The target is a chaperone DnaJ C-terminal domain-containing protein, or possibly one domain of it: MKFQAKVHTPMYDHNDKKYIRLVIPENCVQIIQRMHINKTHLIQNERVDNPLDGHILTVKVPFRYRRVMCEVRGRPMQSLIKDDEVEVTADFKGVWNVGGYSGYSWVLLSASCNS

The starting binder is a nanobody: EVQLVESGGGVVQPGGSLRLSCAASGFTGIFKTMYWYRQAAGIERELIASISNVGTTYYVDSVKGRFTISRDNSENTMYLQMNSLRAEDTGLYYCAAVTNGERIGNRMIVKFYWGQGTLVTVSS

A model of the two together, with the target as the first chain:
Amino acid sequence: MKFQAKVHTPMYDHNDKKYIRLVIPENCVQIIQRMHINKTHLIQNERVDNPLDGHILTVKVPFRYRRVMCEVRGRPMQSLIKDDEVEVTADFKGVWNVGGYSGYSWVLLSASCNS
Amino acid sequence: EVQLVESGGGVVQPGGSLRLSCAASGFTGIFKTMYWYRQAAGIERELIASISNVGTTYYVDSVKGRFTISRDNSENTMYLQMNSLRAEDTGLYYCAAVTNGERIGNRMIVKFYWGQGTLVTVSS
């Protein structure tokens, strides 16, 4: 899924993974909500981490060997700050169930970070 | 303890109608969204309709125009009016509900609840 976004929260660490939070267009919110609902029957735990908070999507950034492992054009992901514009391609990986929590997983496939 | 209980399933001929109900107990708020899912034999459970706490509805194409979802927020009850039933509508019908989110740190946590299902059989 490809869309224009604005950085809400710059790249950060959580549980040894890298994430970014993006402000996304309204039409993308509606599509993502439908994608989540279509997989909700796979949720096993009462508490559900929803990566979509209004117009803000939390996306996992593939990170290994101390570098971003997906295609990035223009500025490095590490240089992005709040309100920077970025074009991203993100992939919906479905439902996860770990440690008494469930949730939905989005992974960054590519970014074009032009100032 | 939150419980969702479906009722109104049964056997009906093609072209017939049924009205399903889903009653919630043990929840003092209003669910953000309520859903109907169905599961035919050998198939993964699929969403068929949803309704938000403000009345916004969604239907999959296969039921649009034949099924009508509604809810009564004062009773935490949801309904599915099923008209013009077809053999392919046969299956186990589940209600589900989701709460409003609670922010915990950078996470938005919601809760999902499932009913046990009510069987609908459409046969000649």

The target's site includes a helical stretch carrying Arg34, Ile37, Thr40 and His41. A run of loop and strand follows, from Ile43 to Asp53, with three acidic side chains along it, and other strands contribute Tyr12, His14, Arg21 and Tyr101. Residues are numbered sequentially along each chain, without an antibody scheme. All structures and binding effects here are computed, and none has been measured.

Trial 1 makes the mutation Y35K in the binder's CDR1. The starting design cannot be placed reliably on the target, so what Tyr35 touches is unknown. The change is computed to be unfavorable and is dropped. The lysine variant has no trustworthy placement either, leaving no contacts to explain the result.

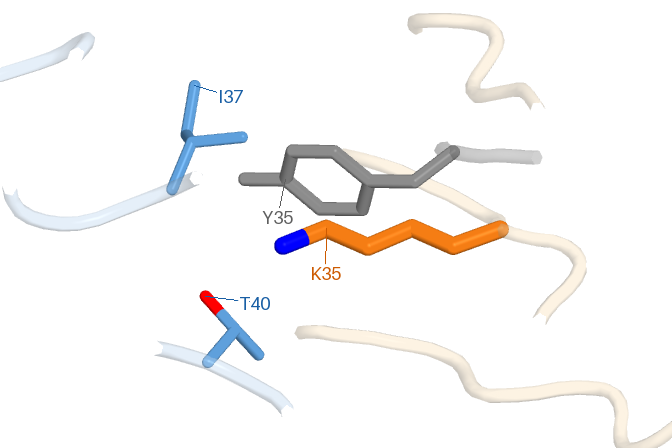
Y35K is shown with target Ile37 and Thr40, with the old side chain gray, the new one orange and target residues blue. Only one of the repeated predictions is pictured each time, with dashes for its possible hydrogen bonds; the text goes by what most predictions agree on, which may be fewer bonds.

Trial 2 puts Y58E into CDR2, where the partners of Tyr58 are likewise uncertain. Affinity is expected to stay about the same, so the start remains the best design so far. Glu58 forms a modelled salt bridge with target Arg34, but the paired charges bring no clear net gain.

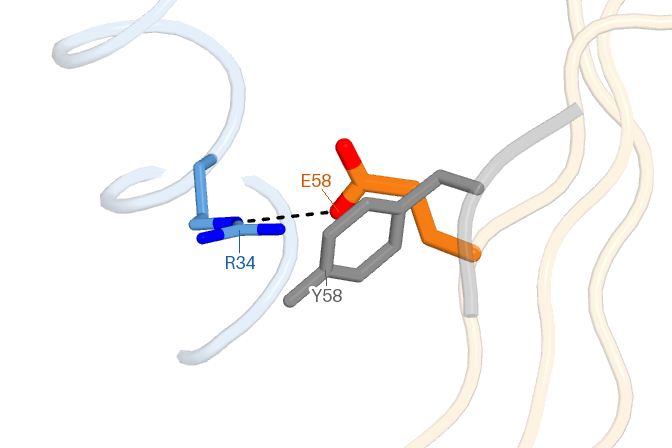
Y58E is shown beside target Arg34.

In trial 3, V110T swaps a CDR3 valine with no established contacts for a similarly shaped, more polar residue. This is expected neither to help nor to hurt, and valine stays. The binder's position remains unresolved, so the tie says little about this side chain.

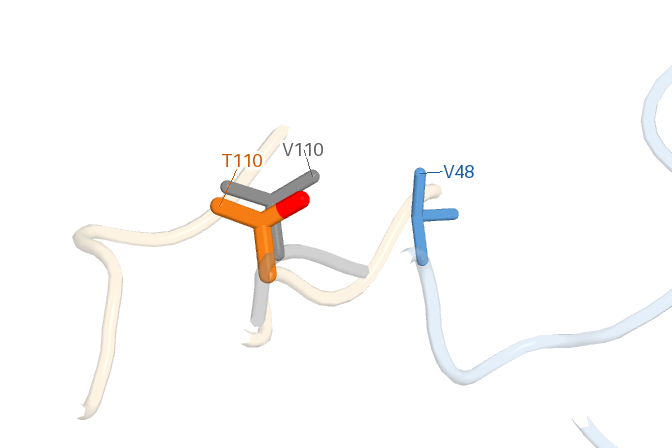
V110T is shown with target Val48.

Trial 4 tries I109W next door, at an isoleucine whose contacts are also unknown. The modelled interface improves, and the mutation is carried forward. The binder now takes a defined position, with Trp109 lying against target Arg47, Val48, Asp49 and Tyr101. Its broad ring probably covers this patch in a way that isoleucine, branched close to the backbone, cannot.

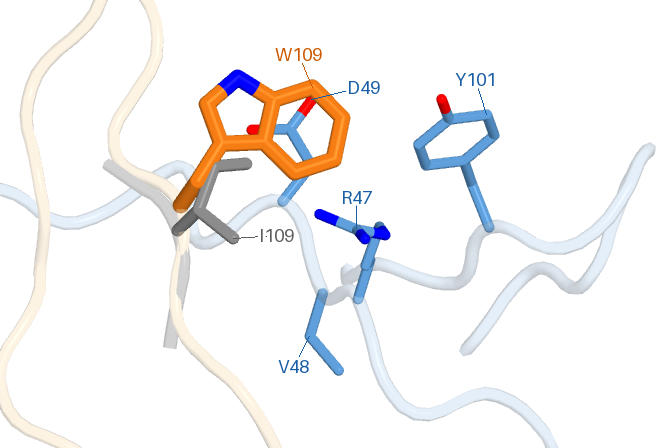
I109W is shown among target Arg47, Val48, Asp49 and Tyr101.

Trial 5 introduces N106L in CDR3, where Asn106 rests against target Tyr12 and Arg21 and hydrogen bonds to the arginine. The change is computed to be neutral and is not kept. Leu106 touches both residues without the hydrogen bond, while binder Arg103 moves away from the like charge of target Arg21 and meets target Asp53. These gains and losses may cancel.

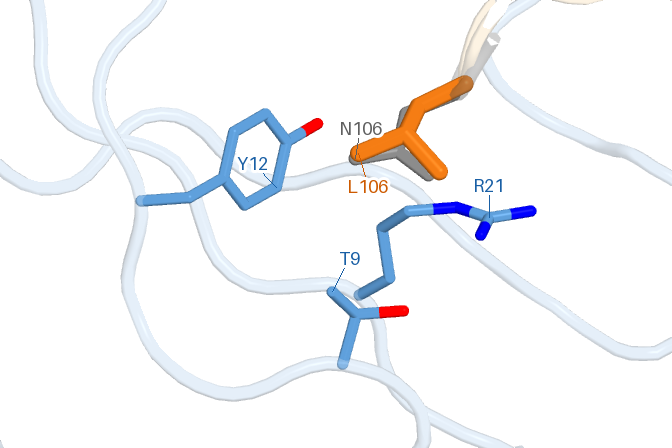
N106L is shown with target Thr9, Tyr12 and Arg21.

Trial 6 makes F112L farther along CDR3. Phe112 contacts target Thr40, and its backbone hydrogen bonds to that of target Glu46. The mutation is expected to enhance affinity and joins I109W in the best design so far. Leu112 preserves both interactions and also reaches target Ile43, although binder Tyr113 loses a hydrogen bond to Glu46. Leucine may fit the end of the target's helix better than a flat ring does.

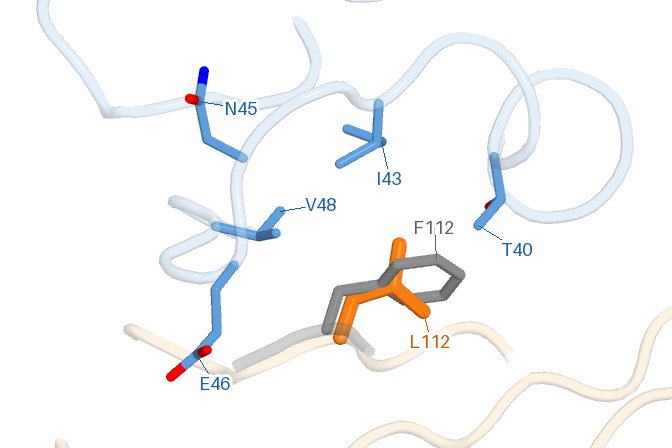
F112L is shown with target Thr40, Ile43, Asn45, Glu46 and Val48.

Trial 7 repeats N106L with Leu112 in place. Asn106 still touches target Tyr12 and Arg21 and hydrogen bonds to the latter. Predicted affinity hardly moves, and asparagine is retained. Leucine again keeps both neighbors without the bond, this time with no changes elsewhere, suggesting that the bond is dispensable.

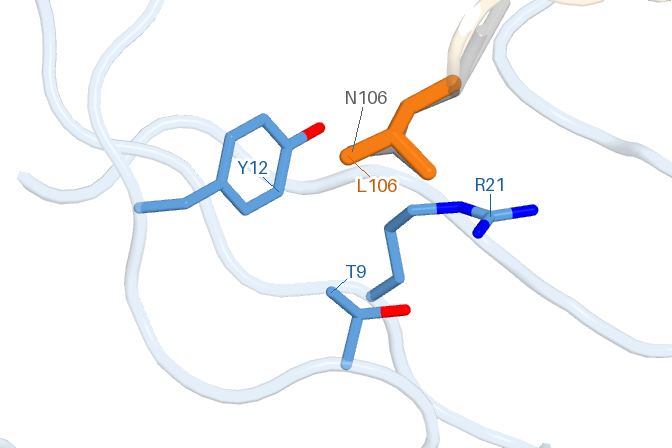
N106L is shown near target Thr9, Tyr12 and Arg21.

Trial 8 tests M108L in CDR3. Met108 leans on target Asp53 and shares a backbone hydrogen bond with target Asn50. The swap is computed to be favorable and becomes part of the best design so far. Leu108 makes the same contacts, so they do not explain the gain. One possibility is that the less flexible leucine gives up less freedom on binding.

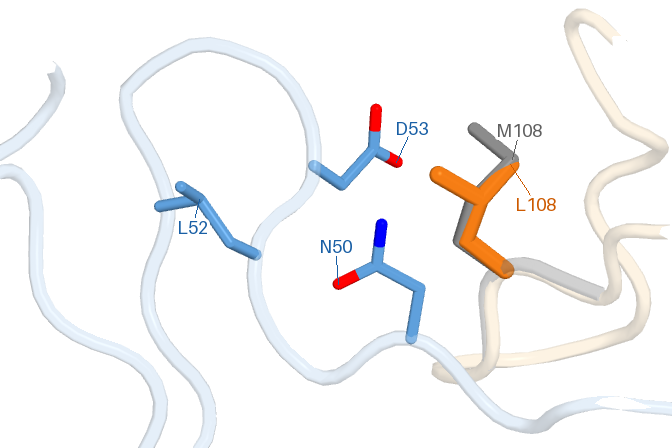
M108L is shown with target Asn50, Leu52 and Asp53.

In trial 9, L108N replaces that leucine, with its contacts to target Asn50 and Asp53. The modelled interface is about as good as before, and leucine stays. Asn108 keeps those contacts and adds a hydrogen bond to the Asn50 backbone. Meanwhile, binder Asn106 shifts its packing from target Arg21 to His14, and binder Arg103 approaches Arg21, where repulsion may offset the added bonding.

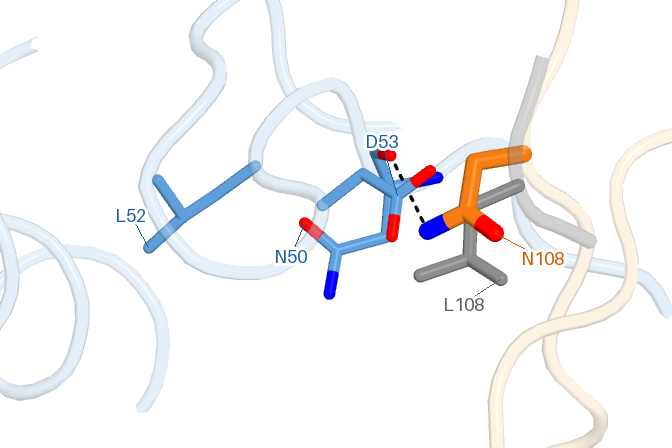
L108N is shown with target Asn50, Leu52 and Asp53.

Trial 10 makes Y113R at the end of CDR3, where Tyr113 lies against target Glu46. This is expected to reduce affinity and is discarded. Arg113 keeps the contact and forms a salt bridge with Glu46, but binder Lys111 loses its own bridge to that residue. The design apparently gives up an aromatic ring merely to exchange one charge pair for another.

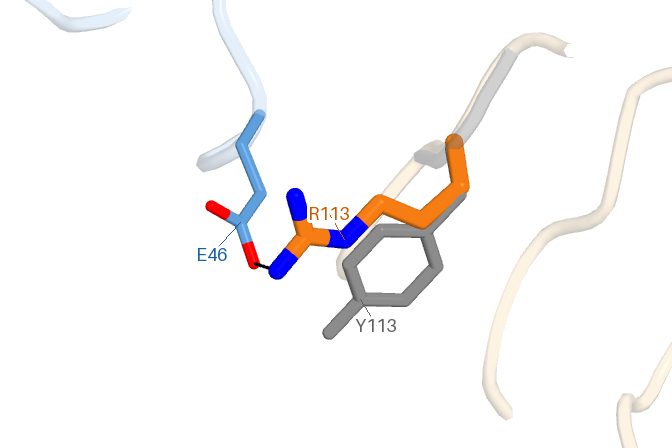
Y113R is shown beside target Glu46.

Trial 11 turns to R107Y in CDR3. Arg107 forms a salt bridge with target Asp49, and both touches and hydrogen bonds to target His14. The modelled interface deteriorates sharply, so arginine remains. Tyr107 hydrogen bonds to target His14 and Asn15 and contacts His14 and Asp49, but it has no charge to offer the aspartate. The lost bridge is the likeliest cause, though binder Asn106 also leaves target Arg21 for His14, and binder Arg103 nears Arg21.

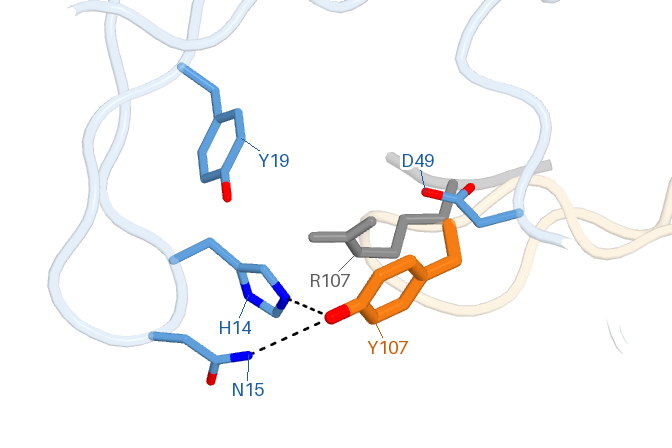
R107Y is shown with target His14, Asn15, Tyr19 and Asp49.

Trial 12 returns to CDR1 with Y35R. In the best design so far, Tyr35 sits against target Ile37. The computed effect is negligible, and tyrosine is kept. Arg35 maintains the contact and adds a hydrogen bond to target Thr40, perhaps just repaying the cost of drawing a charged group partly out of water. Lysine fared worse here, but in a different background.

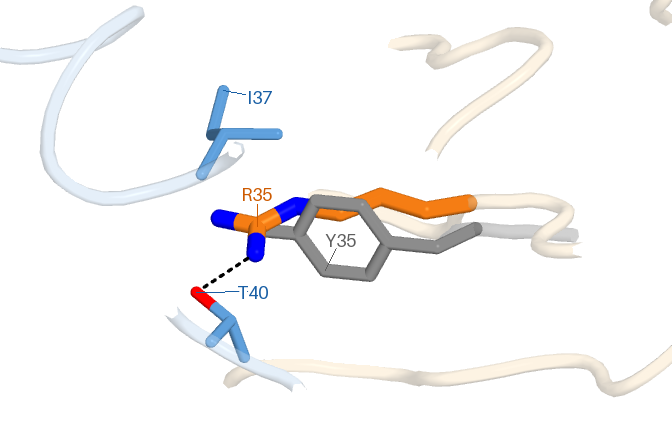
Y35R is shown with target Ile37 and Thr40.

Trial 13 makes K111Y in CDR3, replacing a lysine that lies along target Glu46 and forms a salt bridge with it. Little change in affinity is expected, and the mutation is set aside. Tyr111 contacts target Glu46 and Arg47, while binder Leu108 gains packing against target Asn50. The extra surface contact plausibly makes up for the missing bridge.

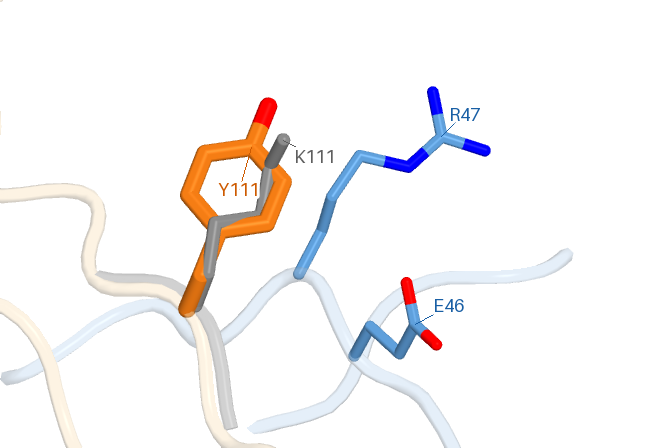
K111Y is shown with target Glu46 and Arg47.

Trial 14 tries W109L, shrinking the CDR3 side chain that spans target Arg47, Val48, Asp49 and Tyr101. The modelled interface holds roughly steady, and tryptophan stays. Leu109 reaches only Asp49 and Tyr101, while binder Leu108 settles against target Asn50. A smaller hydrophobic group seems sufficient, though the poorer result with isoleucine suggests that shape matters too.

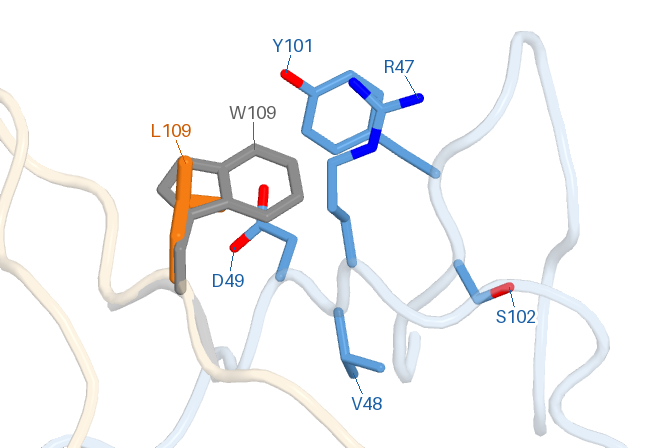
W109L is shown among target Arg47, Val48, Asp49, Tyr101 and Ser102.

In trial 15, W109N puts an amide in place of the same tryptophan, which covers target Arg47 to Asp49 and Tyr101. The mutation is expected to hurt badly and is rejected. The binder can no longer be positioned with confidence. Since asparagine is close to leucine in size, its polarity is the more likely problem.

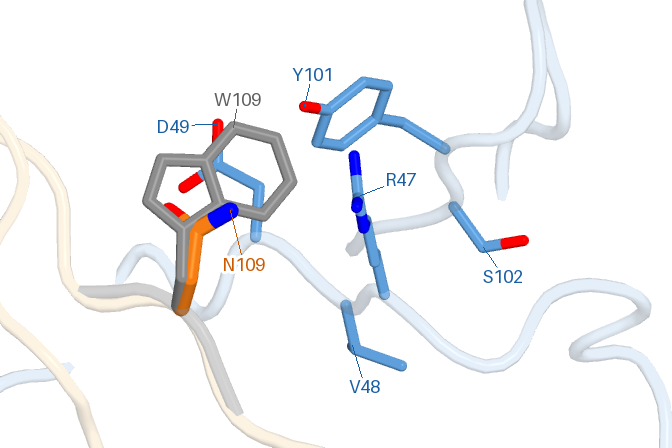
W109N is shown among target Arg47, Val48, Asp49, Tyr101 and Ser102.

Trial 16 tests L112R in CDR3, where Leu112 nestles against target Thr40 and Ile43 and bonds through its backbone to target Glu46. This is computed to be strongly unfavorable, and leucine is retained. No dependable binding arrangement emerges for the variant. A long, charged side chain is probably a poor match for a spot that accepts phenylalanine and prefers leucine.

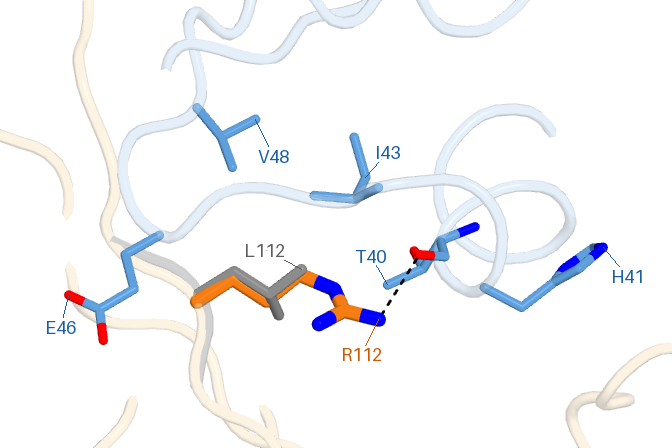
L112R is shown with target Thr40, His41, Ile43, Glu46 and Val48.

Trial 17 makes N106P at the CDR3 asparagine that touches target Tyr12 and hydrogen bonds to target Arg21. It is expected to reduce affinity greatly and is not adopted. Pro106 contacts target Tyr12 and His14 but leaves Arg21, which now has binder Arg103 close by. Leucine managed without the hydrogen bond, so proline's constraint on the loop backbone is a more plausible explanation.

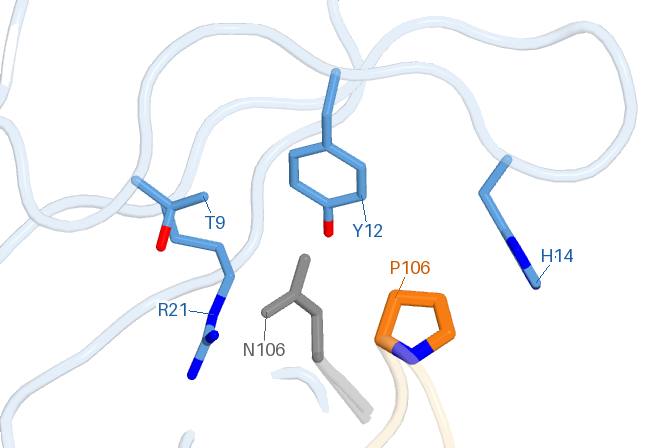
N106P is shown with target Thr9, Tyr12, His14 and Arg21.

The best design overall comes from trial 8 and combines I109W, F112L and M108L. Its interface is confidently modelled and predicted to be far better than that of the start.

Its sequence is: EVQLVESGGGVVQPGGSLRLSCAASGFTGIFKTMYWYRQAAGIERELIASISNVGTTYYVDSVKGRFTISRDNSENTMYLQMNSLRAEDTGLYYCAAVTNGERIGNRLWVKLYWGQGTLVTVSS

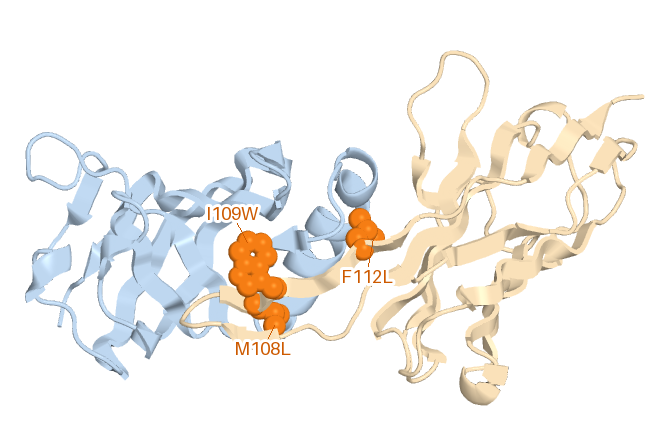
The whole complex is shown with the target pale blue, the binder pale orange and the side chains that differ from the start as orange spheres.

Against this target, the predictions favor a binder whose CDR3 runs along the stretch from Glu46 to Asp53. The backbones of binder residues 108, 110 and 112 hydrogen bond to those of target Asn50, Val48 and Glu46, respectively. Binder Arg103, Arg107 and Lys111 pair with target Asp53, Asp49 and Glu46. The target's helical stretch is met by binder Tyr35 and Tyr58 and by framework residues Tyr37, Glu44, Arg45, Leu47 and Trp114, though the framework's contribution is untested.

The clearest predicted preferences in the binder are tryptophan or leucine at 109, leucine at 112 and arginine at 107. Position 108 does better with leucine or asparagine than with methionine, while 106 tolerates leucine and 111 tolerates tyrosine. The predictions argue most strongly against a small polar residue like asparagine at 109, arginine at 112, proline at 106 and trading the charge at 107 for tyrosine. They also disfavor arginine at 113, where it appears to compete for a target glutamate that already has a partner.